# Minibinder substitutions against the ATP-binding domain of the RNA helicase DeaD

Target, from Mycobacterium tuberculosis DeaD: IPALMAGSDVVGLAQTGTGKTAAFAIPMLSKIDITSKVPQALVLVPTRELALQVAEAFGRYGAYLSQLNVLPIYGGSSYAVQLAGLRRGAQVVVGTPGRMIDHLERATLDLSRVDFLVLDEADEMLTMGFADDVERILSETPEYKQVALFSATMPPAIRKLSAKYLHDPFEV

Starting minibinder, 63 residues: QSYFEKQYEALKKQYEDLAKKLEEAKKNGDGDDDEEEIKRLKAKMEFTKALMEIAEEFIKEEQ

In silico complex, binder last:
């Protein structure tokens, strides 16, 4: 069911980080104003490796989408490169919670225009200790936004996060 | 009907809706604001068509 294309929030009990970026990429990109270079879509992932894999998947779409800029933001890499990317502009930001917090605290990342947010491997992000960072990032985005949450498991913490930030979600 | 086929149909509807908006903008077309709206609509339509092509590639990969 194309609930994401219809604008519904979605909770998916499946691991999407193994090449399933396509499941959310088209719905997310369909909401982008391609003529604007400000962040409009955000993908949160637990690791640098997954952030790069997701950004690479979007890069493959680039053969069709020359105006799309996707910026990976993650720790353990050059802050200056990420800052340069933000200054050039990107519609989609993919990254890990910690480095995103760094950019938010320095006012180099503005999430106020984000209207589509994906939490990929959400249970893993909580296992890695990013619960507070995820909450902080969510607080920096508009209240009225489309959210997709993908997780292999649904422990109570993930259920609580879903109840707080997703509105009447379609469960897959 | 597969997940990507449903995405394609939704994108097709979005494209058709944008085409209607573009035609309405052209009928009202006078002034600089209308030219900017027409440019934005054309850019969005081109982008939406590219997304339809991507959905078609995913459909082919499923087959």
């Amino acid at each position: 069911i194309p609930a994401l294309m219809a604008g519904s929030d979605v909770v998916g009990l499946a691991q999407t980080g193994t090449g399933k970026t396509a499941a959310f990429a088209i719905p997310m990109l369909s909401k982008i104003d391609i003529t604007s270079k400000v962040p409009q879509a955000l993908v949160l992932v637990p690791t640098r490796e997954l952030a790069l894999q997701v950004a690479e998947a979007f890069g493959r779409y680039g053969a069709y989408l020359s105006q799309l800029n996707v910026l990976p933001i993650y720790g353990g890499s050059s802050y200056a490169v990420q800052l340069a990317g933000l200054r050039r502009g990107a519609q989609v930001v993919v990254g890990t919670p910690g480095r995103m917090i760094d950019h938010l605290e320095r006012a180099t990342l503005d999430l106020s225009r984000v209207d589509f947010l994906v939490l990929d491997e959400a249970d893993e992000m909580l296992t890695m200790g990013f619960a507070d960072d995820v909450e902080r990032i969510l607080s920096e985005t508009p209240e009225y936004k489309q959210v997709a949450l993908f997780s292999a498991t649904m422990p109570p913490a993930i259920r609580k996060l879903s109840a707080k930030y997703l509105h009447d979600p379609f469960e897959v | 009907q597969s997940y990507f086929e449903k995405q394609y149909e939704a994108l097709k509807k979005q494209y058709e809706d944008l085409a209607k908006k573009l035609e309405e903008a052209k009928k009202n077309g006078d002034g600089d604001d209308d030219e900017e709206e027409i440019k934005r609509l054309k850019a969005k339509m081109e982008f939406t068509k590219a997304l339809m092509e991507i959905a078609e590639e995913f459909i082919k990969e499923e087959q």

The target site was largely nonpolar, with Met5, Ala22, Ala23, Ile26, Pro27, Leu29, Ser30, Tyr61 and Tyr64 in helices and Ile1, Pro2, Ile34, Thr35 and Leu65 in loops. Two binder helices lay across it. All structures and outcomes here were computed, and none was measured in an assay. Each round was compared with the parent, the best design up to that point.

## Round 1: L11A + A50F

Binder Leu11 rested on target Met5 and Ile26, and binder Ala50 on target Tyr64 and Leu65. The pair was predicted to destabilize the complex severely, and the binder could not be placed reliably. Alanine may have left a nonpolar gap, or phenylalanine may have crowded a close approach.

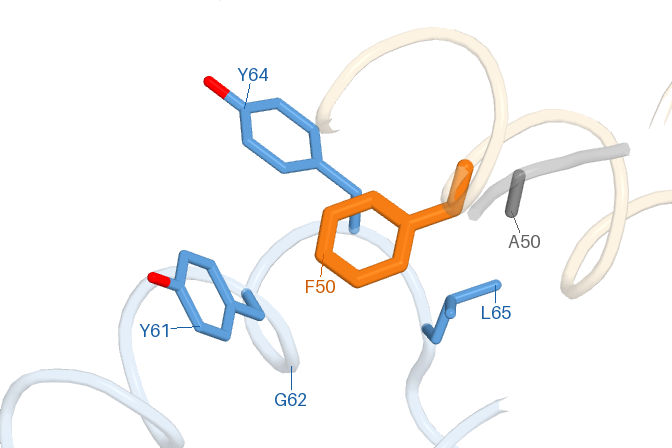
A50F near target Tyr64 and Leu65, with the old side chain gray, the new one orange and target residues blue. Throughout, dashed lines are the polar contacts of just the one model drawn; the text counts only contacts that most of the models share.

## Round 2: F4L + K6Y

Binder Phe4 touched target Ala22, and binder Lys6 touched target Pro2. Predicted affinity was lower. The binding geometry became uncertain, so contacts could not show which substitution was responsible.

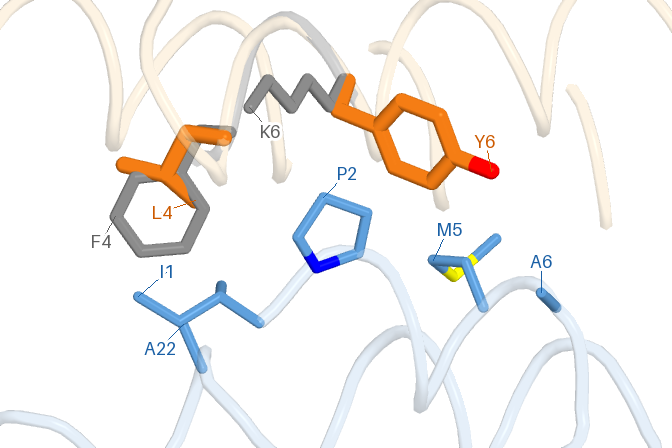
F4L and K6Y near target Pro2, Met5 and Ala22.

## Round 3: K6L + K44M + I54Y

Besides Lys6 at target Pro2, this round changed binder Lys44, which had no consistent partner, and Ile54, which met target Tyr61, Tyr64 and Leu65. The combination was predicted to be deleterious and gave no dependable arrangement. Tyrosine may have been too bulky for the space isoleucine filled.

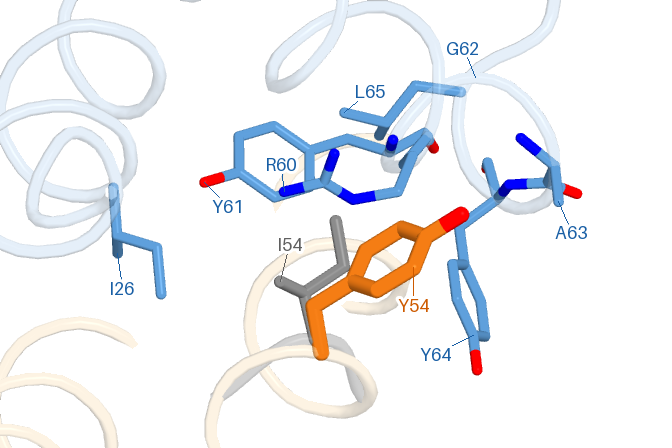
I54Y, laid onto the parent's pose, near target Tyr61, Tyr64 and Leu65.

## Round 4: K6E + E53H

Binder Lys6 lay against target Pro2, and binder Glu53 against target Tyr64. The pair was predicted to stabilize the complex and became the parent. Both new residues kept the same partners, while binder Ala10 lost target Met5 and Ala50 lost target Leu65. These contacts did not explain the gain, although histidine's ring may suit a neighboring tyrosine.

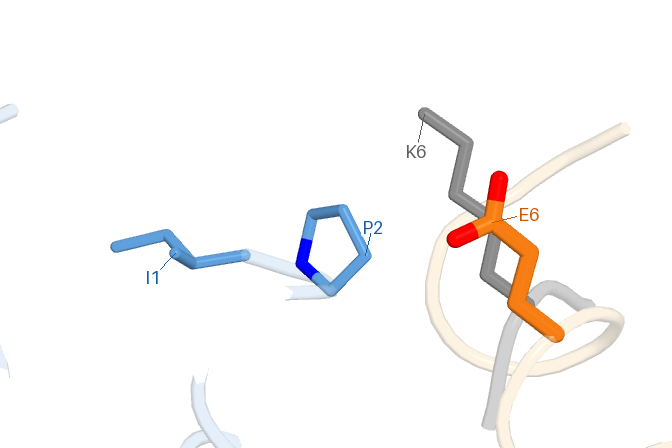
K6E beside target Ile1 and Pro2.

## Round 5: A55I + E57L

Binder Ala55 only grazed target Ile26, and Glu57 had no lasting contact. Predicted affinity was much lower, so the parent stayed. With no reliable placement to inspect, one possible reason was that position 55 lacked room for a branched side chain.

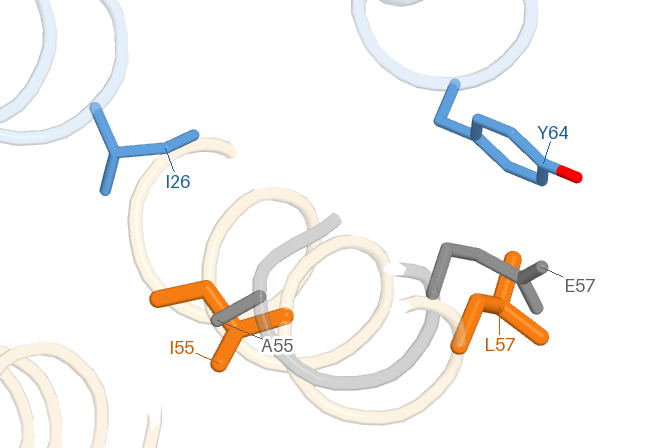
A55I and E57L near target Ile26 and Tyr64.

## Round 6: F47M + I54V

Binder Phe47 covered target Leu29, Ile34 and Leu65, while binder Ile54 met Ile26, Tyr61 and Leu65. The pair was predicted to destabilize the complex. Met47 kept those partners and added target Ile32, and Val54 traded Leu65 for Tyr64. Valine may have underfilled its space, which, with round 3, suggested a narrow size preference at position 54.

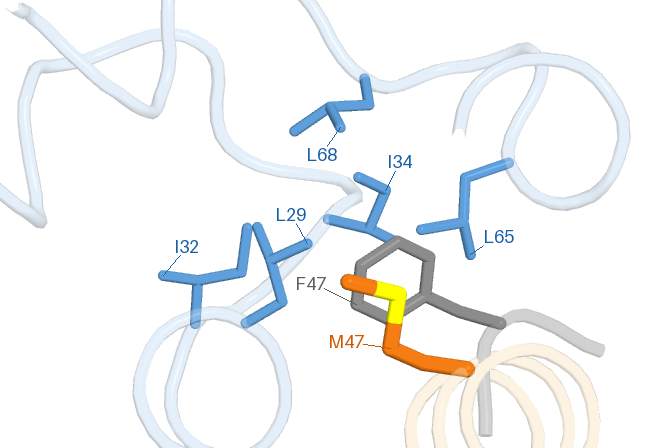
F47M among target Leu29, Ile32, Ile34 and Leu65.

## Round 7: Q7V + A43V

Binder Gln7 sat on target Met5, Ile26 and Pro27, and binder Ala43 brushed Ile34, Thr35 and Gln67. The substitutions were predicted to be beneficial and were carried forward. Val7 contacted target Pro2, Met5 and Ile26, Val43 settled on Thr35, and binder Phe4 gained Ala23 and Ile26. Valine plausibly suited the nonpolar patch better than a polar amide, though either substitution could have supplied the gain.

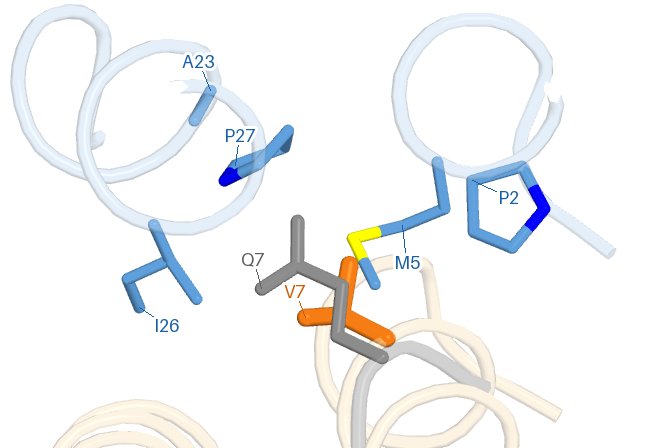
Q7V among target Pro2, Met5, Ile26 and Pro27.

## Round 8: F47T + E61A

Binder Phe47 now spanned target Leu29, Ile32, Ile34 and Leu65, while binder Glu61 made no regular contact. Predicted affinity was higher, making this the new parent. Thr47 retained only Leu65, Ala61 remained off the interface, and binder Leu51 gained target Ile26. Removing the ring may have let the second helix seat differently.

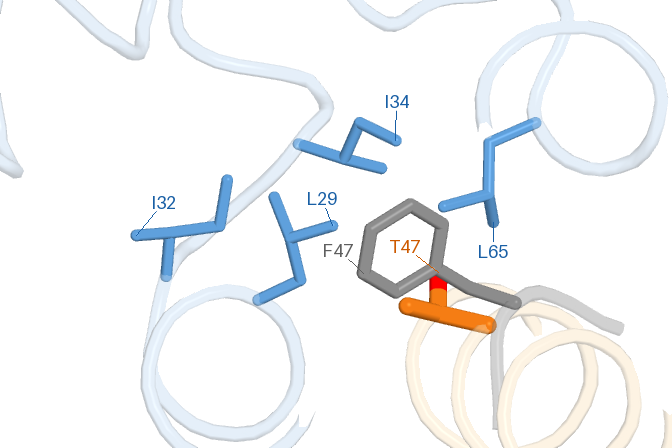
F47T near target Leu29, Ile32, Ile34 and Leu65.

## Round 9: Y3F + L51I

Binder Tyr3 touched target Pro2 and Ala23 and hydrogen-bonded to the Ala23 backbone. Binder Leu51 lay on target Ile26, Leu29 and Ser30. The pair was predicted to be strongly deleterious. Ile51 kept the same partners, but Phe3 traded Pro2 for Ile1 and lost the hydrogen bond, and binder Lys44 lost one to the target Ile32 backbone. The missing hydroxyl was a likely cause, though isoleucine's different branching may have contributed.

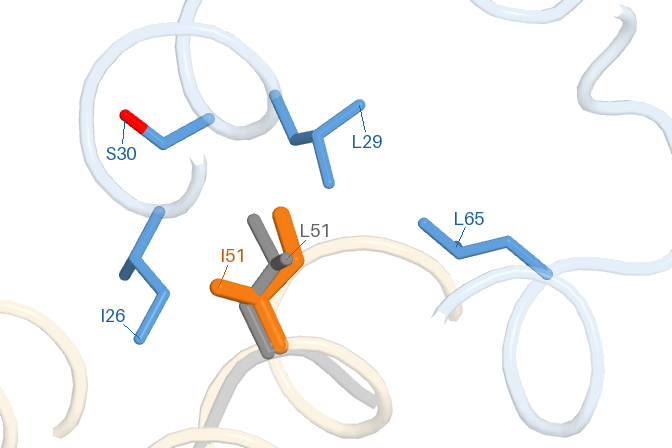
L51I against target Ile26, Leu29 and Ser30.

## Round 10: L11E + T47I

Binder Leu11 contacted target Met5, and binder Thr47 contacted target Leu65. Predicted affinity fell sharply, and the binder's position became ambiguous. A carboxylate beside methionine could be costly to bury, and isoleucine may have restored unwelcome bulk at position 47.

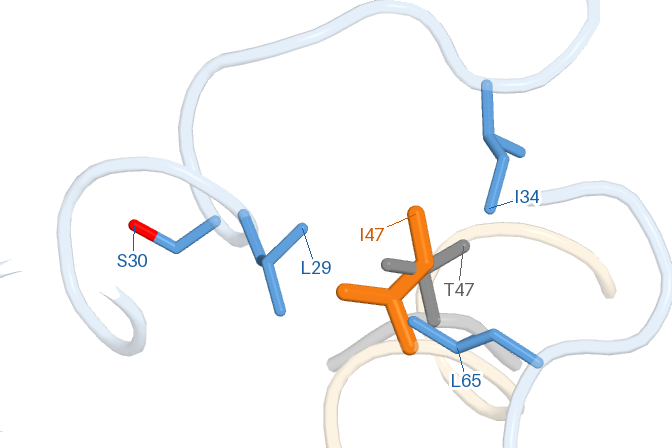
T47I near target Leu29, Ile34 and Leu65.

## Round 11: A55Y + F58N

Binder Ala55 lay at the edge of target Ile26, and binder Phe58 leaned on Ala22 and Tyr61. The pair was predicted to destabilize the complex greatly, leaving no trustworthy geometry. As in round 5, enlarging Ala55 may have caused crowding, but the effect of Asn58 could not be separated.

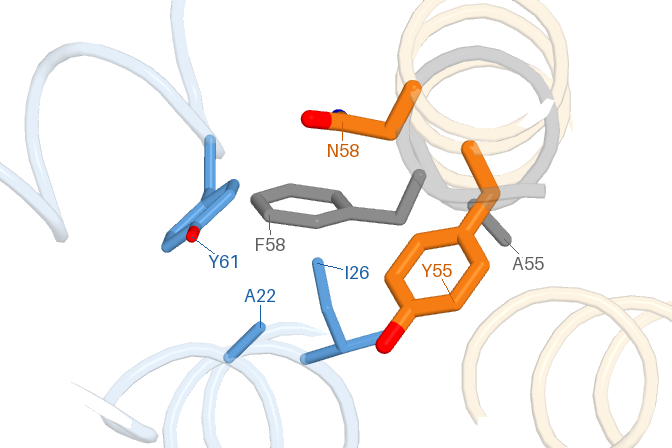
A55Y and F58N near target Ala22, Ile26 and Tyr61.

## Round 12: L11I + A50Q + H53Y

Binder Leu11 met target Met5, Ala50 met Tyr64 and Leu65, and His53 met Tyr64. Together the substitutions were predicted to be deleterious. Ile11 and Gln50 kept their partners, but Tyr53 no longer held Tyr64, and binder Leu51 lost target Ile26. Larger residues at 50 and 53 may have nudged the helix away.

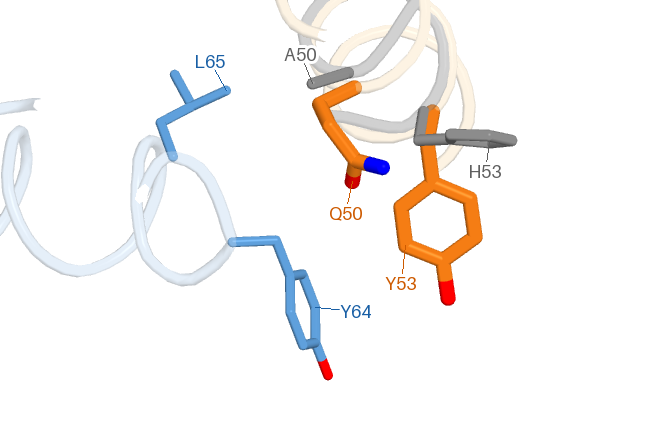
A50Q and H53Y beside target Tyr64 and Leu65.

## Round 13: F4W + A10V + F58Y

Binder Phe4 covered target Ala22, Ala23 and Ile26, Ala10 touched Ile1 and Met5, and Phe58 touched Ala22 and Tyr61. Predicted affinity was far lower. Trp4 and Val10 kept their partners, while Tyr58 lost target Tyr61 and binder Val7 lost target Ile26. All three side chains grew, perhaps more than this surface could accommodate.

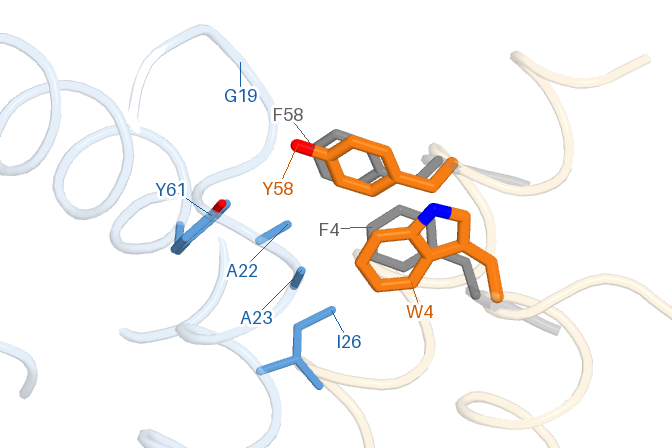
F4W and F58Y near target Ala22, Ala23, Ile26 and Tyr61.

## Round 14: L11Q + A50G + L51A

Binder Leu11 rested on target Met5, Ala50 on Tyr64 and Leu65, and Leu51 on Ile26, Leu29 and Ser30. The set was predicted to be highly deleterious, and no clear binding mode emerged. Replacing both leucines probably stripped nonpolar surface from the middle of the interface.

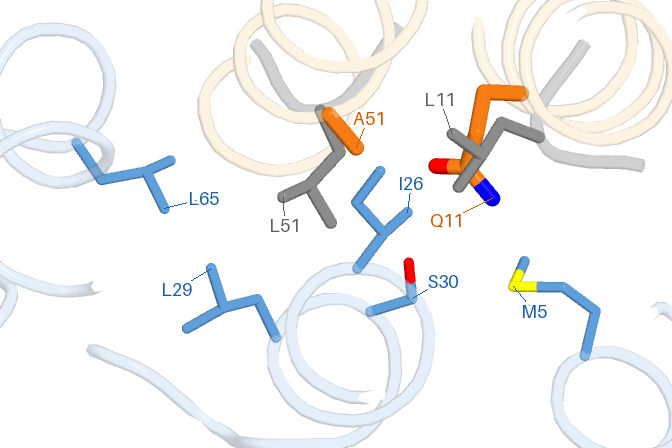
L11Q and L51A near target Met5, Ile26, Leu29 and Ser30.

## Round 15: Q14K + A50G + F58E

Binder Gln14 skimmed target Met5 and Ser30, Ala50 met Tyr64 and Leu65, and Phe58 met Ala22 and Tyr61. The combination was predicted to stabilize the complex and became the parent.

Lys14 hydrogen-bonded to both the side chain and backbone of target Ser30, while binder Lys44 lost its bonds to the Ser30 and Ile32 backbones. Gly50 made only faint contact, and Glu58 kept only Ala22. Binder Leu11 regained target Ile26, and Ile54 regained Leu65. The new hydrogen bonds may have helped, but no substitution was isolated. Glycine's tolerance here pointed toward the leucine substitutions as the trouble in round 14.

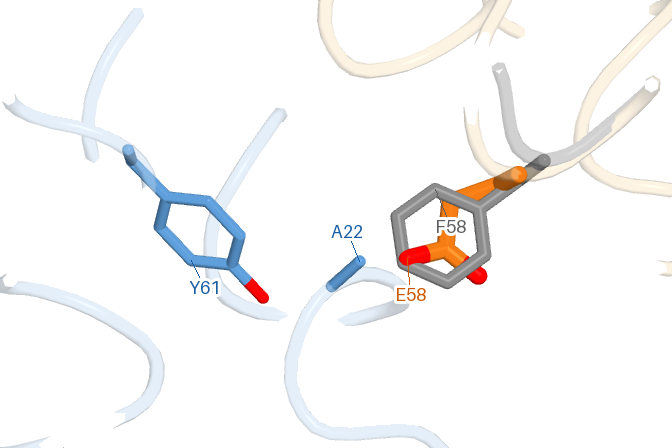
F58E near target Ala22 and Tyr61.

## Round 16: Y3F + E57Q

Binder Tyr3 still touched target Pro2 and Ala23 and bonded to the Ala23 backbone. Binder Glu57 now lay against target Tyr64 and hydrogen-bonded to it. Predicted affinity was much lower. Gln57 kept its hydrogen bond but not the packing, and binder Ile54 lost target Leu65. Phe3 traded Pro2 for Ala22 and again lost the backbone bond, which strengthened the inference that the hydroxyl mattered.

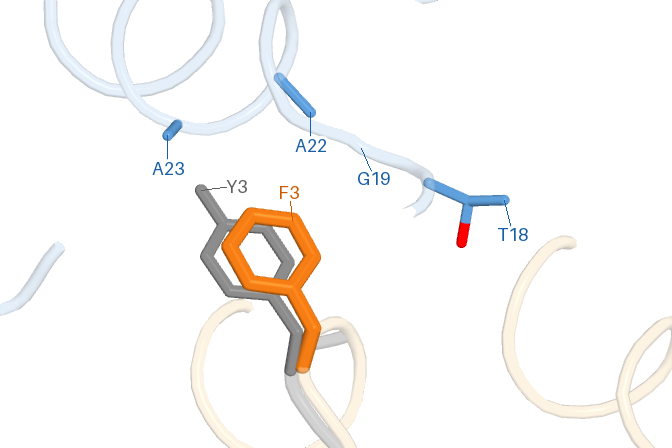
Y3F, with the parent laid onto the new pose, near target Ala22 and Ala23.

## What the predictions favor

The best design came from round 15 and carried K6E + Q7V + Q14K + A43V + F47T + A50G + E53H + F58E + E61A. Its interface was modelled confidently, and its predicted affinity was far higher than at the start.

Final sequence: QSYFEEVYEALKKKYEDLAKKLEEAKKNGDGDDDEEEIKRLKVKMETTKGLMHIAEEEIKAEQ

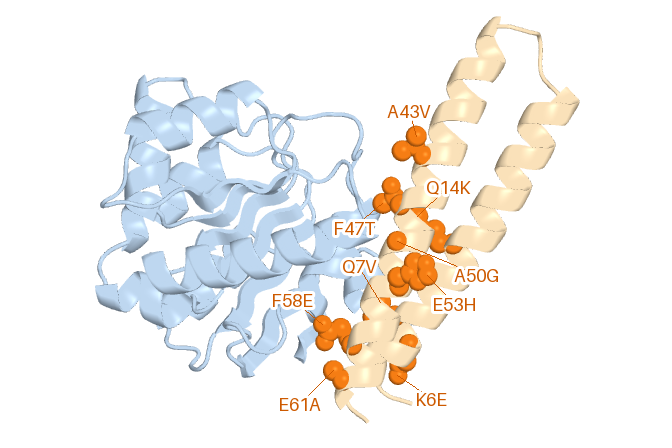
The final complex, with the target pale blue, the binder pale orange and side chains that differ from the start as orange spheres.

Substitutions always came in groups, so each positional preference is an inference. The predictions favor a nonpolar center of binder Phe4, Val7, Leu11, Leu51 and Ile54 around target Ile26, extending to Met5, Leu29 and Leu65. Around it, they favor hydrogen bonds from binder Tyr3 to the target Ala23 backbone, Lys14 to Ser30, and Glu57 to Tyr64.

At the edges, the favored binder residues are glutamate at 6 by target Pro2, valine at 43 by Thr35, threonine at 47 by Leu65, and histidine at 53 by Tyr64. Position 58 needs no ring, since glutamate served there, although the variants with asparagine or tyrosine fared poorly.

The predictions argue against removing the binder's Tyr3 hydroxyl, enlarging positions 50 or 55, and replacing Phe4, Leu11, Leu51 or Ile54, even with similar side chains.